Nanobody variants against a cyanobacterial glycosyltransferase-like protein

A leucine at the end of a helix stands out in this binding site, where it meets both the nanobody's framework and its CDR3 loop. It belongs to the target, a glycosyltransferase subfamily 4-like N-terminal domain-containing protein from Cyanobacteriota. Every structure and binding outcome here comes from computation rather than experiment.

Target sequence: MYSIHKTLQDLGMKILFLDQSGKLGGAELFLLDLAKFYQDNCLVVLFEDGLFRQSLEQKQIPVQVLTAVPFKVRKDSHFFQSLGSLNTVIPLVSKVAQIANNYNIIYANTQKALVVGALASILSRRPLVYHLHDILSDEHFSPINRRLAVILANRFASLIITNSQATQAAFIEAGGQQDKTKVVYNGFEPKKYQIDIDLKDLRQKLDLESRFVVGHFSRLSPWKGQHILLEALTLCPDDTTAIFIGDALFGEEAYAQDLLERTEV

Starting nanobody: EVKLVESGGGLVQPGGSLRLSCAASGFTGKFNFMGWYRQTPGKQRDLVADINSNGLTNYGDSVKGRFTISRDNTKNTVYLQMNSLKPEDTAVYYCAALYFKNNLRLYWGQGTQVTVSS

The predicted pose of the binder on its target:
């Protein structure tokens, strides 16, 4: 799983990681684990403060938060007043490009990081690696955002890492260049999940004692397919039970409510 | 098969100069990075210098100002001009090339000996 990153570490490559979020999602948890390999040979730049910065600092990983600060224009310079959205982007790109001069590689871990990272890669002349953690589909992304990600990745990324074959296939289907992609599956430490519990007692408390149990562990989202598992259960033996563990994130509460309604039938 | 072949090593007196060359064969693309690493017996390989495809260079602290890396993109060849050589520069010098395409591919040369002594 880490062969790409071990190679970069063995060469003493300095990596500038970019992530847009201050929250710990799947992409950020992966980056937290990844940055441990680089320690002093990296910097994580975040576009938002939050628990992710604190988690990085706790592990002694270099981190810097860059908030979008509007480009200050002199009040006698009316031309720049028409550049409203650029006023928030240009300073961020400029700061990232300046920082990138101290690093060998820019590593974009999210879509906004891809946008900022691509522009910073042009300015700093550092190669860009894009890590794509999500399947690019109409169900997850607006057509404009999907097209933008594919265009920027095709044009400016030297390497595109995808977290699964499904993610890679969706990227290619959306127009992504296959010869730039590499599938790297997410890993985890098994010791983190070793527990000593009485399985018979747990099954009894959950009314699962003679059932075949299927677990679905994810946030509640159409992308994660809880509704598909519910449909599949109608085709399984009567002693099959599914357990769904997770909650909805912002903007997905309607899906969670729909799942609850389906289970009540 | 991709092969990296170093040349230009040898014996030189302190204060002297050498120019190392590394030519890649069996490769039709453009390496994202090429560089030089050196190793003394019993130690890890240390970065001497690297250069990216856009000509941007990076140097180890002990060689900065004395060594110059350059590359010829048309020949997939990298050079190391070593000036003001010191006995501490005695090592085996390895060429490395790194290519980003559908995977990260690292290639090493077999190494060339540089010896600085009177």
């Amino acid at each position: 799983m880490y062969s790409i990153h071990k190679t970069l570490q063995d060469l003493g490559m300095k990596i500038l990681f970019l992530d847009q979020s201050g929250k710990l999602g799947g992409a950020e948890l992966f980056l937290l684990d990844l940055a441990k390999f680089y320690q002093d040979n990296c910097l994580v730049v975040l576009f938002e403060d939050g628990l992710f910065r604190q988690s990085l600092e706790q592990k002694q990983i270099p981190v810097q938060v860059l908030t979008a600060v509007p480009f200050k224009v002199r009040k006698d310079s009316h031309f720049f007043q028409s550049l409203g959205s650029l006023n928030t982007v240009i300073p961020l790109v400029s700061k990232v490009a300046q920082i990138a001069n101290n690093y060998n590689i820019i590593y974009a871990n999210t879509q906004k990081a891809l946008v900022v990272g691509a522009l910073a890669s042009i300015l700093s002349r550092r190669p860009l690696v894009y890590h794509l953690h999500d399947i690019l589909s109409d169900e997850h992304f607006s057509p404009i955002n999907r097209r933008l990600a594919v265009i920027l990745a095709n044009r400016f990324a030297s390497l595109i890492i995808t977290n699964s074959q499904a993610t890679q296939a969706a990227f290619i289907e959306a127009g992504g260049q296959q010869d730039k992609t590499k599938v790297v599956y997410n890993g985890f430490e098994p010791k983190k999940y070793q527990i000593d519990i009485d399985l018979k007692d747990l099954r009894q408390k959950l009314d699962l004692e003679s059932r075949f149990v299927v677990g679905h562990f994810s946030r509640l989202s159409p992308w994660k397919g809880q509704h598909i598992l519910l449909e599949a259960l109608t085709l399984c033996p009567d002693d099959t039970t599914a357990i769904f563990i997770g909650d909805a994130l912002f903007g997905e509460e309607a899906y969670a409510q729909d799942l609850l309604e389906r289970t009540e039938v | 098969e991709v092969k990296l072949v170093e040349s230009g090593g040898g014996l030189v007196q302190p204060g002297g100069s050498l120019r190392l060359s590394c030519a890649a064969s069996g490769f039709t693309g453009k390496f994202n990075f090429m560089g030089w690493y050196r190793q003394t017996p019993g130690k890890q390989r240390d970065l001497v210098a690297d250069i990216n495809s856009n000509g941007l260079t990076n140097y180890g602290d002990s060689v900065k100002g004395r060594f110059t890396i350059s590359r010829d993109n048309t020949k997939n060849t990298v050079y190391l001009q070593m000036n003001s050589l010191k006995p501490e520069d005695t090592a085996v010098y390895y060429c490395a090339a790194l290519y980003f395409k559908n995977n990260l591919r690292l290639y090493w040369g077999q190494g060339t000996q540089v010896t600085v002594s009177s």

Numbering runs sequentially along each chain, not by an antibody scheme. Each mutant is made from, and compared with, the current lead, initially the starting nanobody.

1. N103R, in CDR3, is predicted to bind far worse. The asparagine rests against target K182, whereas the arginine mutant cannot be placed reliably on the target. A longer, positive side chain beside a lysine may bring both crowding and repulsion.

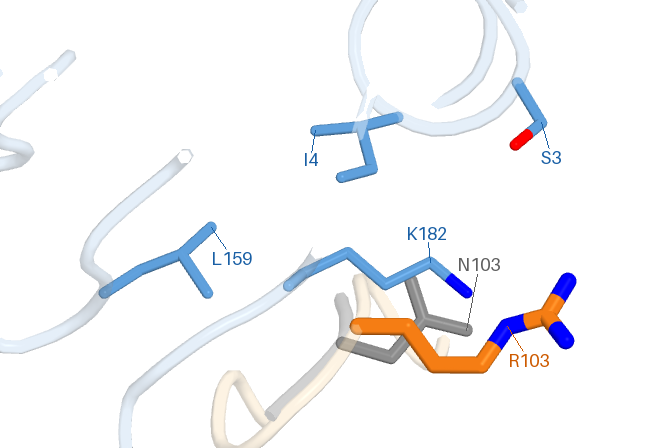
N103R laid onto the earlier design's pose near target I4, L159 and K182, with the old side chain gray, the new one orange and target residues blue. Only one of the repeated predictions is pictured each time, with dashes for its possible hydrogen bonds; only those that persist from model to model count as bonds in the text.

2. F33L/N102R, spanning CDR1 and CDR3, comes out far behind in the prediction. In the current lead, F33 lies against target M13, N104, I105 and P127, while N102 makes a backbone-to-backbone hydrogen bond with target D179. The mutant has no trustworthy binding arrangement, and either mutation could be responsible.

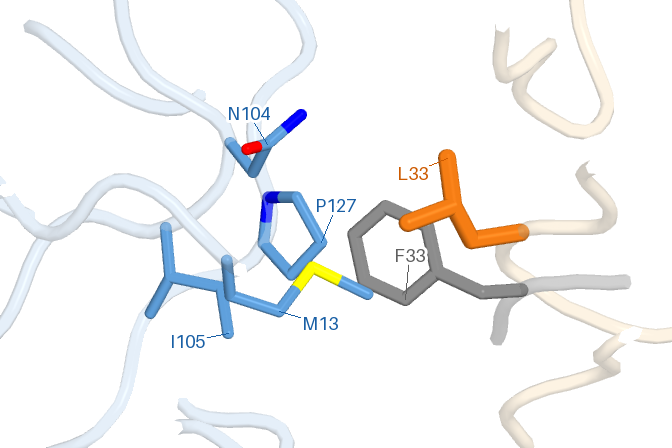
F33L beside target M13, N104, I105 and P127.

3. F33Y ranks lower. Tyrosine keeps contact with target M13 and N104 and hydrogen-bonds to the latter's backbone, but leaves I105 and P127. Binder N54, L56 and F100 also lose contacts, though F100 now reaches target P127. Accommodating the hydroxyl may pull the ring off its nonpolar seat.

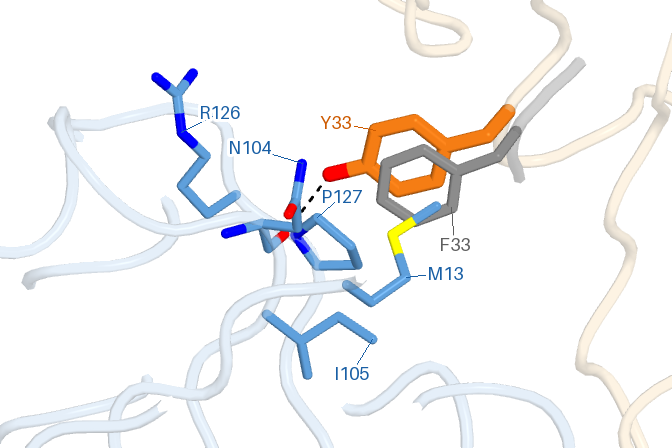
F33Y among target M13, N104, I105, R126 and P127.

4. With F33M/K101Y, predicted binding is greatly reduced. A flexible chain replaces the ring at position 33, and tyrosine cannot form the salt bridge that CDR3's K101 makes with target D179. The modelled complex is too uncertain to show which change matters, and the starting nanobody remains the current lead.

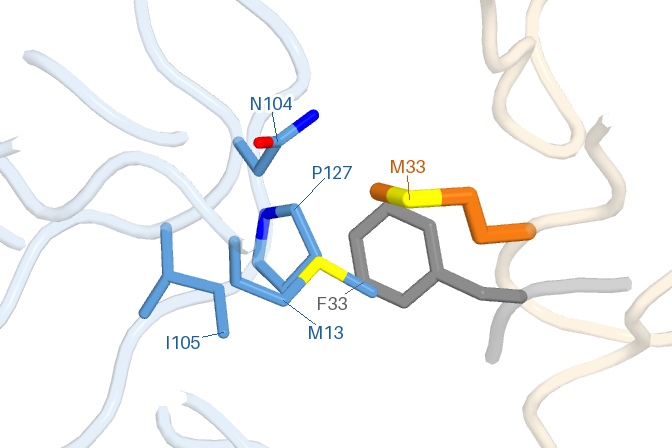
F33M near target M13, N104, I105 and P127.

5. A96Y, at the base of CDR3, is predicted to strengthen binding. Alanine makes no consistent contact, but tyrosine reaches target L11, the helix-end leucine already flanked by binder Y37, L98, L106 and W108. The ring probably helps bury this hydrophobic side chain. Meanwhile, binder F100 trades target L159 for P127. This mutant becomes the current lead.

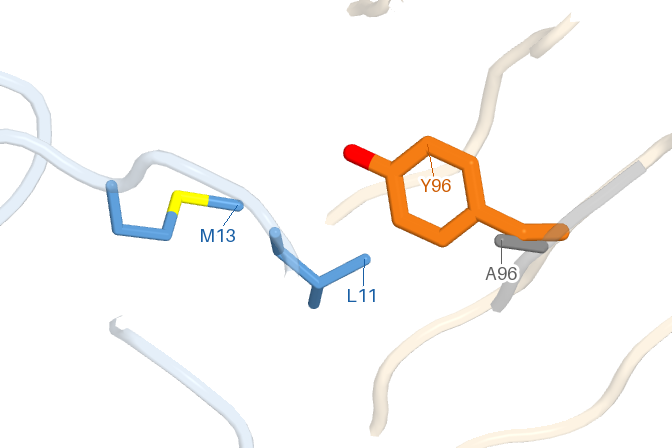
A96Y with target L11 and M13.

6. F100V, in CDR3, ranks far lower. Phenylalanine spans a largely nonpolar surface formed by target L8, I105, P127, V129 and S158; with valine, no dependable placement emerges. Valine is also hydrophobic, so the likely loss is the ring's reach and breadth.

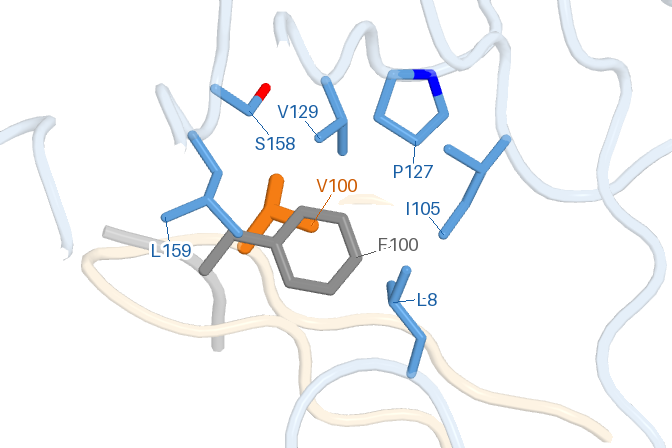
F100V amid target L8, I105, P127, V129, S158 and L159.

7. N58R, in CDR2, comes out ahead in the prediction. Asparagine only grazes target N104, whereas arginine lies along target M13 and hydrogen-bonds to the backbone of L11 and G12. Backbone carbonyls are often exposed where a helix ends, which would suit a long hydrogen-bond donor. R58 joins Y96 in the current lead.

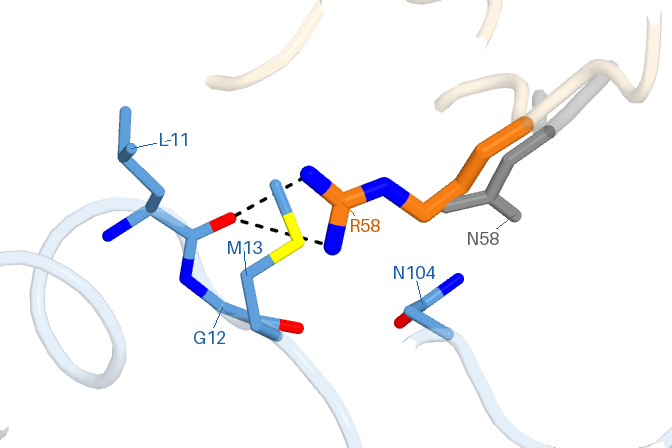
N58R beside target L11, G12, M13 and N104.

8. F33D/D50G leaves predicted binding essentially unchanged. Position 33 retains only target M13, and position 50, in CDR2, loses its faint contact with that residue. The nanobody also shifts: its framework residues Y37 and L47 gain contacts with target D10 and L11, respectively, while its N52 and N54 let go of target R125. This repositioning may offset the missing ring, so aspartate alone need not be harmless. Neither mutation is kept.

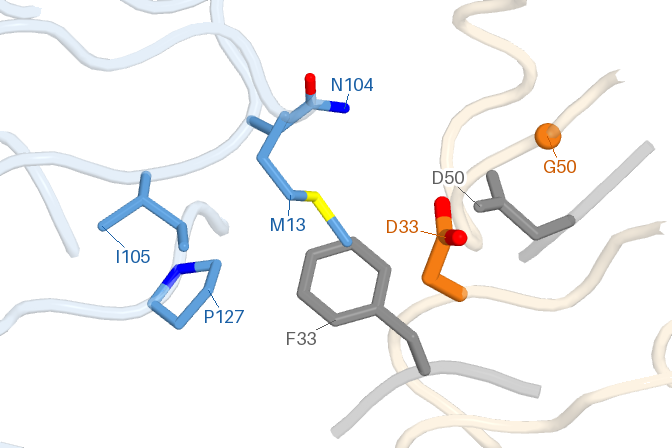
F33D/D50G near target M13, N104, I105 and P127.

9. R58T is predicted to weaken binding. Threonine hydrogen-bonds to target N104 but gives up arginine's contacts with target L11, G12 and M13. Like the earlier asparagine, it seems too short to reach the helix end, and R58 stays.

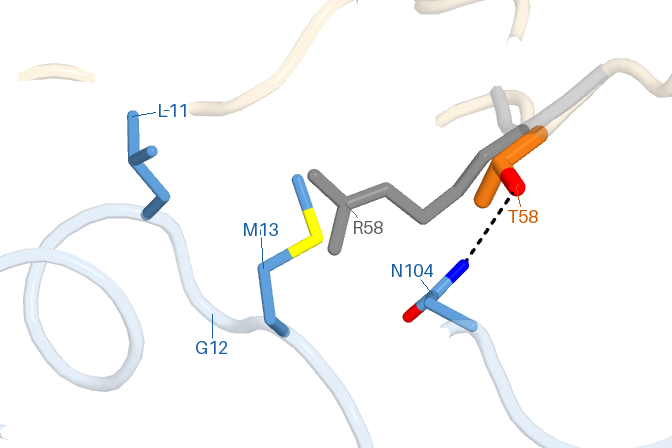
R58T with target L11, G12, M13 and N104.

10. N52D/L56S, both in CDR2, is predicted to bind worse. N52 hydrogen-bonds to the backbone of target R125; aspartate, which lacks the amide donor, only brushes that residue. Serine replaces leucine's packing against target R125 and R126 with a hydrogen bond to R126. Acidic and polar groups might seem natural partners for arginines, yet this pair does not help, and its effects cannot be separated.

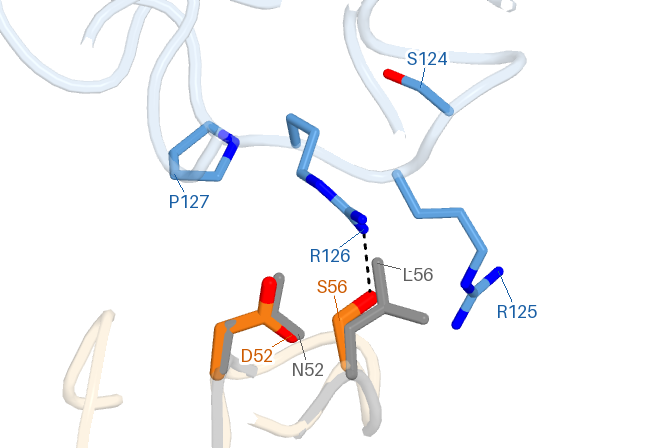
N52D/L56S alongside target S124, R125, R126 and P127.

11. With Y99R/L104F, both in CDR3, predicted binding is improved. L104 touches target I4 and L8, and phenylalanine extends that coverage to T7 and L159, although binder L98, F100 and N103 lose some packing. Position 99 makes no lasting contact before or after. The larger ring at 104 is therefore the likelier cause, but it is not tested alone. Both mutations enter the current lead.

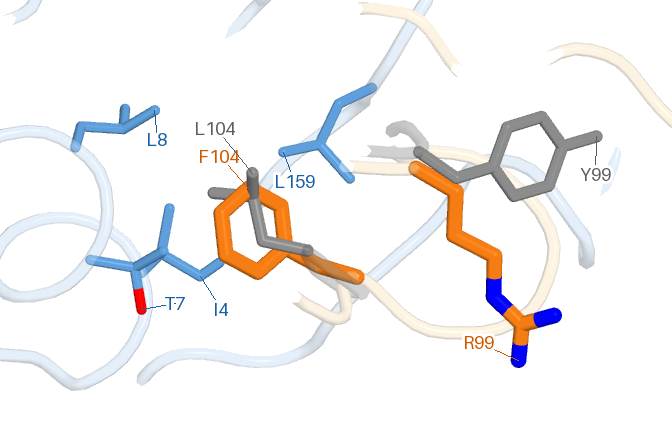
Y99R/L104F with target I4, T7, L8 and L159.

12. L56G/F104L falls far behind in the prediction. Glycine scarcely reaches target R125 and R126, and neighbouring binder N54 loses its hydrogen bond to the R125 backbone. Leucine at 104 holds target I4, T7 and L8 but misses L159. Packing regained by binder L98, F100 and N102 does not make up the difference. A looser CDR2 and a smaller side chain at 104 may both contribute.

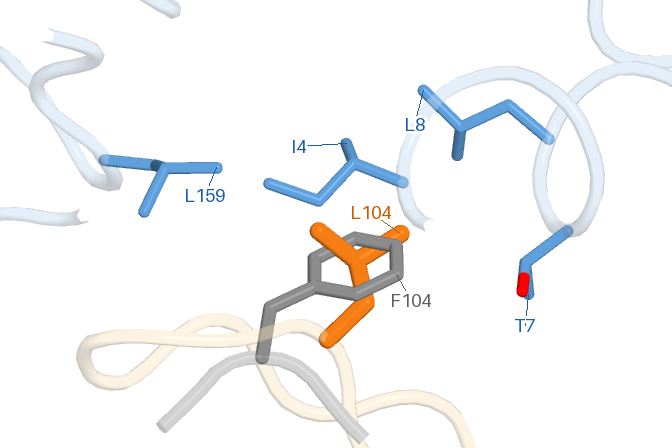
F104L beside target I4, T7, L8 and L159.

13. K101H ranks about level with the current lead. The salt bridge to target D179 disappears, and histidine rests against target K180 instead. Binder N32 and N54 gain hydrogen bonds to target S158 and R125, respectively. Either the salt bridge contributes little or the new contacts compensate. K101 is retained.

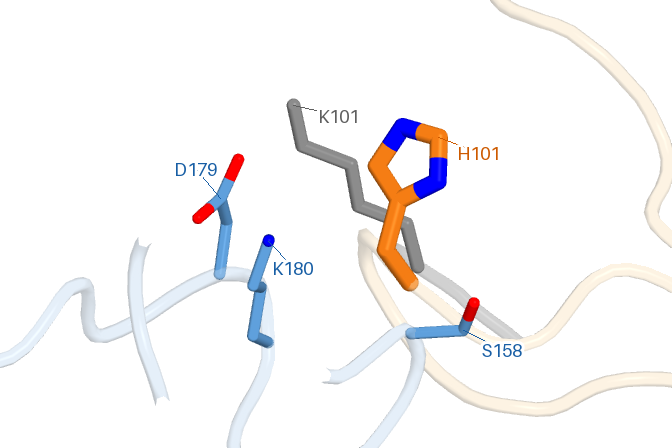
K101H near target S158, D179 and K180.

14. L56A makes little difference to predicted binding. Alanine only skims target R125 and R126, binder N54 loses its hydrogen bond to the R125 backbone, and binder R58 leaves target M13. Leucine's packing thus appears dispensable, suggesting that mutants 10 and 12 suffer from their partner mutations or from effects particular to serine and glycine. The current lead keeps L56.

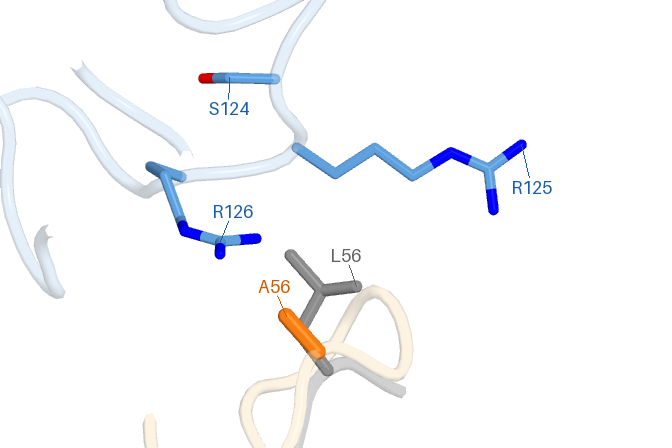
L56A alongside target S124, R125 and R126.

15. For L106I, in CDR3, predicted binding is about the same. Both isomers lie against target T7 and L11, and the backbone of binder N54 adds a hydrogen bond to target R125. This spot apparently accepts either branching pattern. The mutation is not carried forward.

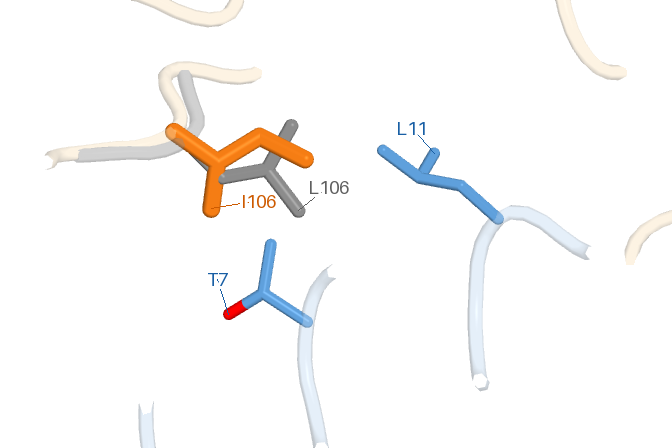
L106I with target T7 and L11.

16. D50N ranks lower. Aspartate has only marginal contact with target M13, and asparagine likewise with M13 and N104. The larger changes lie elsewhere: binder R58 loses its hydrogen bond to target L11 and its packing against M13, and binder F100 leaves target V129, while binder Y37 gains hydrogen bonds to the backbone of target D10 and G12. D50 might help orient R58 in this arrangement, but the shifted mutant 8 manages without it, so the cause is uncertain.

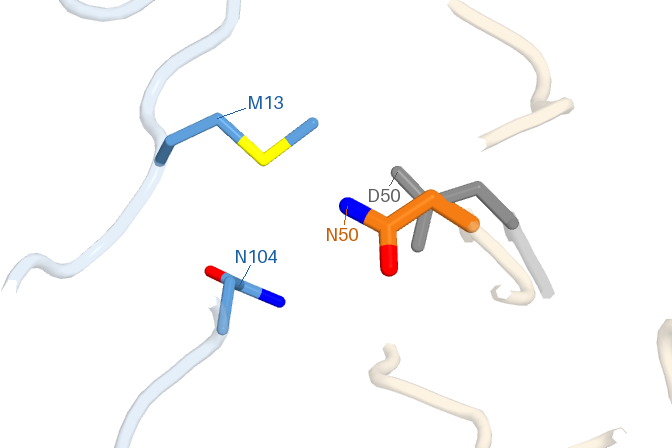
D50N near target M13 and N104.

The best design overall is mutant 11, which carries N58R/A96Y/Y99R/L104F. It is predicted to bind far better than the starting nanobody, and its interface is modelled with confidence.

Final nanobody: EVKLVESGGGLVQPGGSLRLSCAASGFTGKFNFMGWYRQTPGKQRDLVADINSNGLTRYGDSVKGRFTISRDNTKNTVYLQMNSLKPEDTAVYYCYALRFKNNFRLYWGQGTQVTVSS

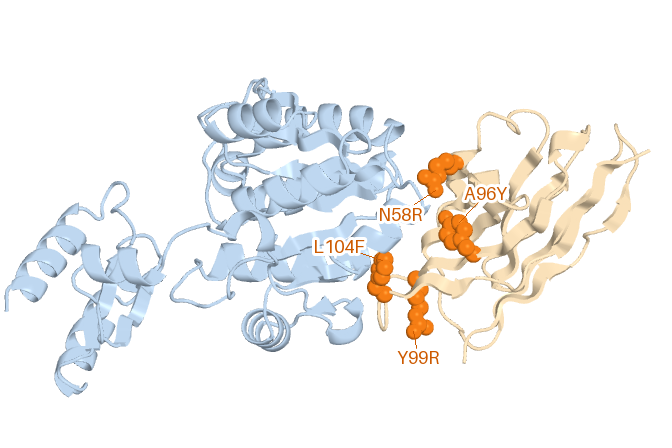
The whole final complex, with the target pale blue, the binder pale orange and side chains that differ from the start as orange spheres.

The predictions favor a binder that covers this target's nonpolar surface with large hydrophobic side chains. Binder Y37, Y96, L106 and W108 surround target L11, with isoleucine serving about as well at 106. Phenylalanine is favored at 100, against target V129, S158 and L159, and probably at 104, where it bridges the target's I4–L8 stretch of helix and L159. At 33, phenylalanine suits target M13, I105 and P127 better than tyrosine does.

The favored polar contacts mostly engage the target's backbone: a long donor, arginine, at binder position 58 reaches target L11 and G12, binder N52 and N54 bond to target R125, and binder N102 pairs with target D179. There is some latitude at 56, which accepts alanine, and at 101, which accepts histidine.

The predictions argue against arginine at 103 beside target K182, a small side chain such as valine at 100, a short one at 58, and asparagine at 50. They also disfavor the pairs F33L/N102R, F33M/K101Y, N52D/L56S and L56G/F104L, although the cost within each pair cannot be assigned to one mutation.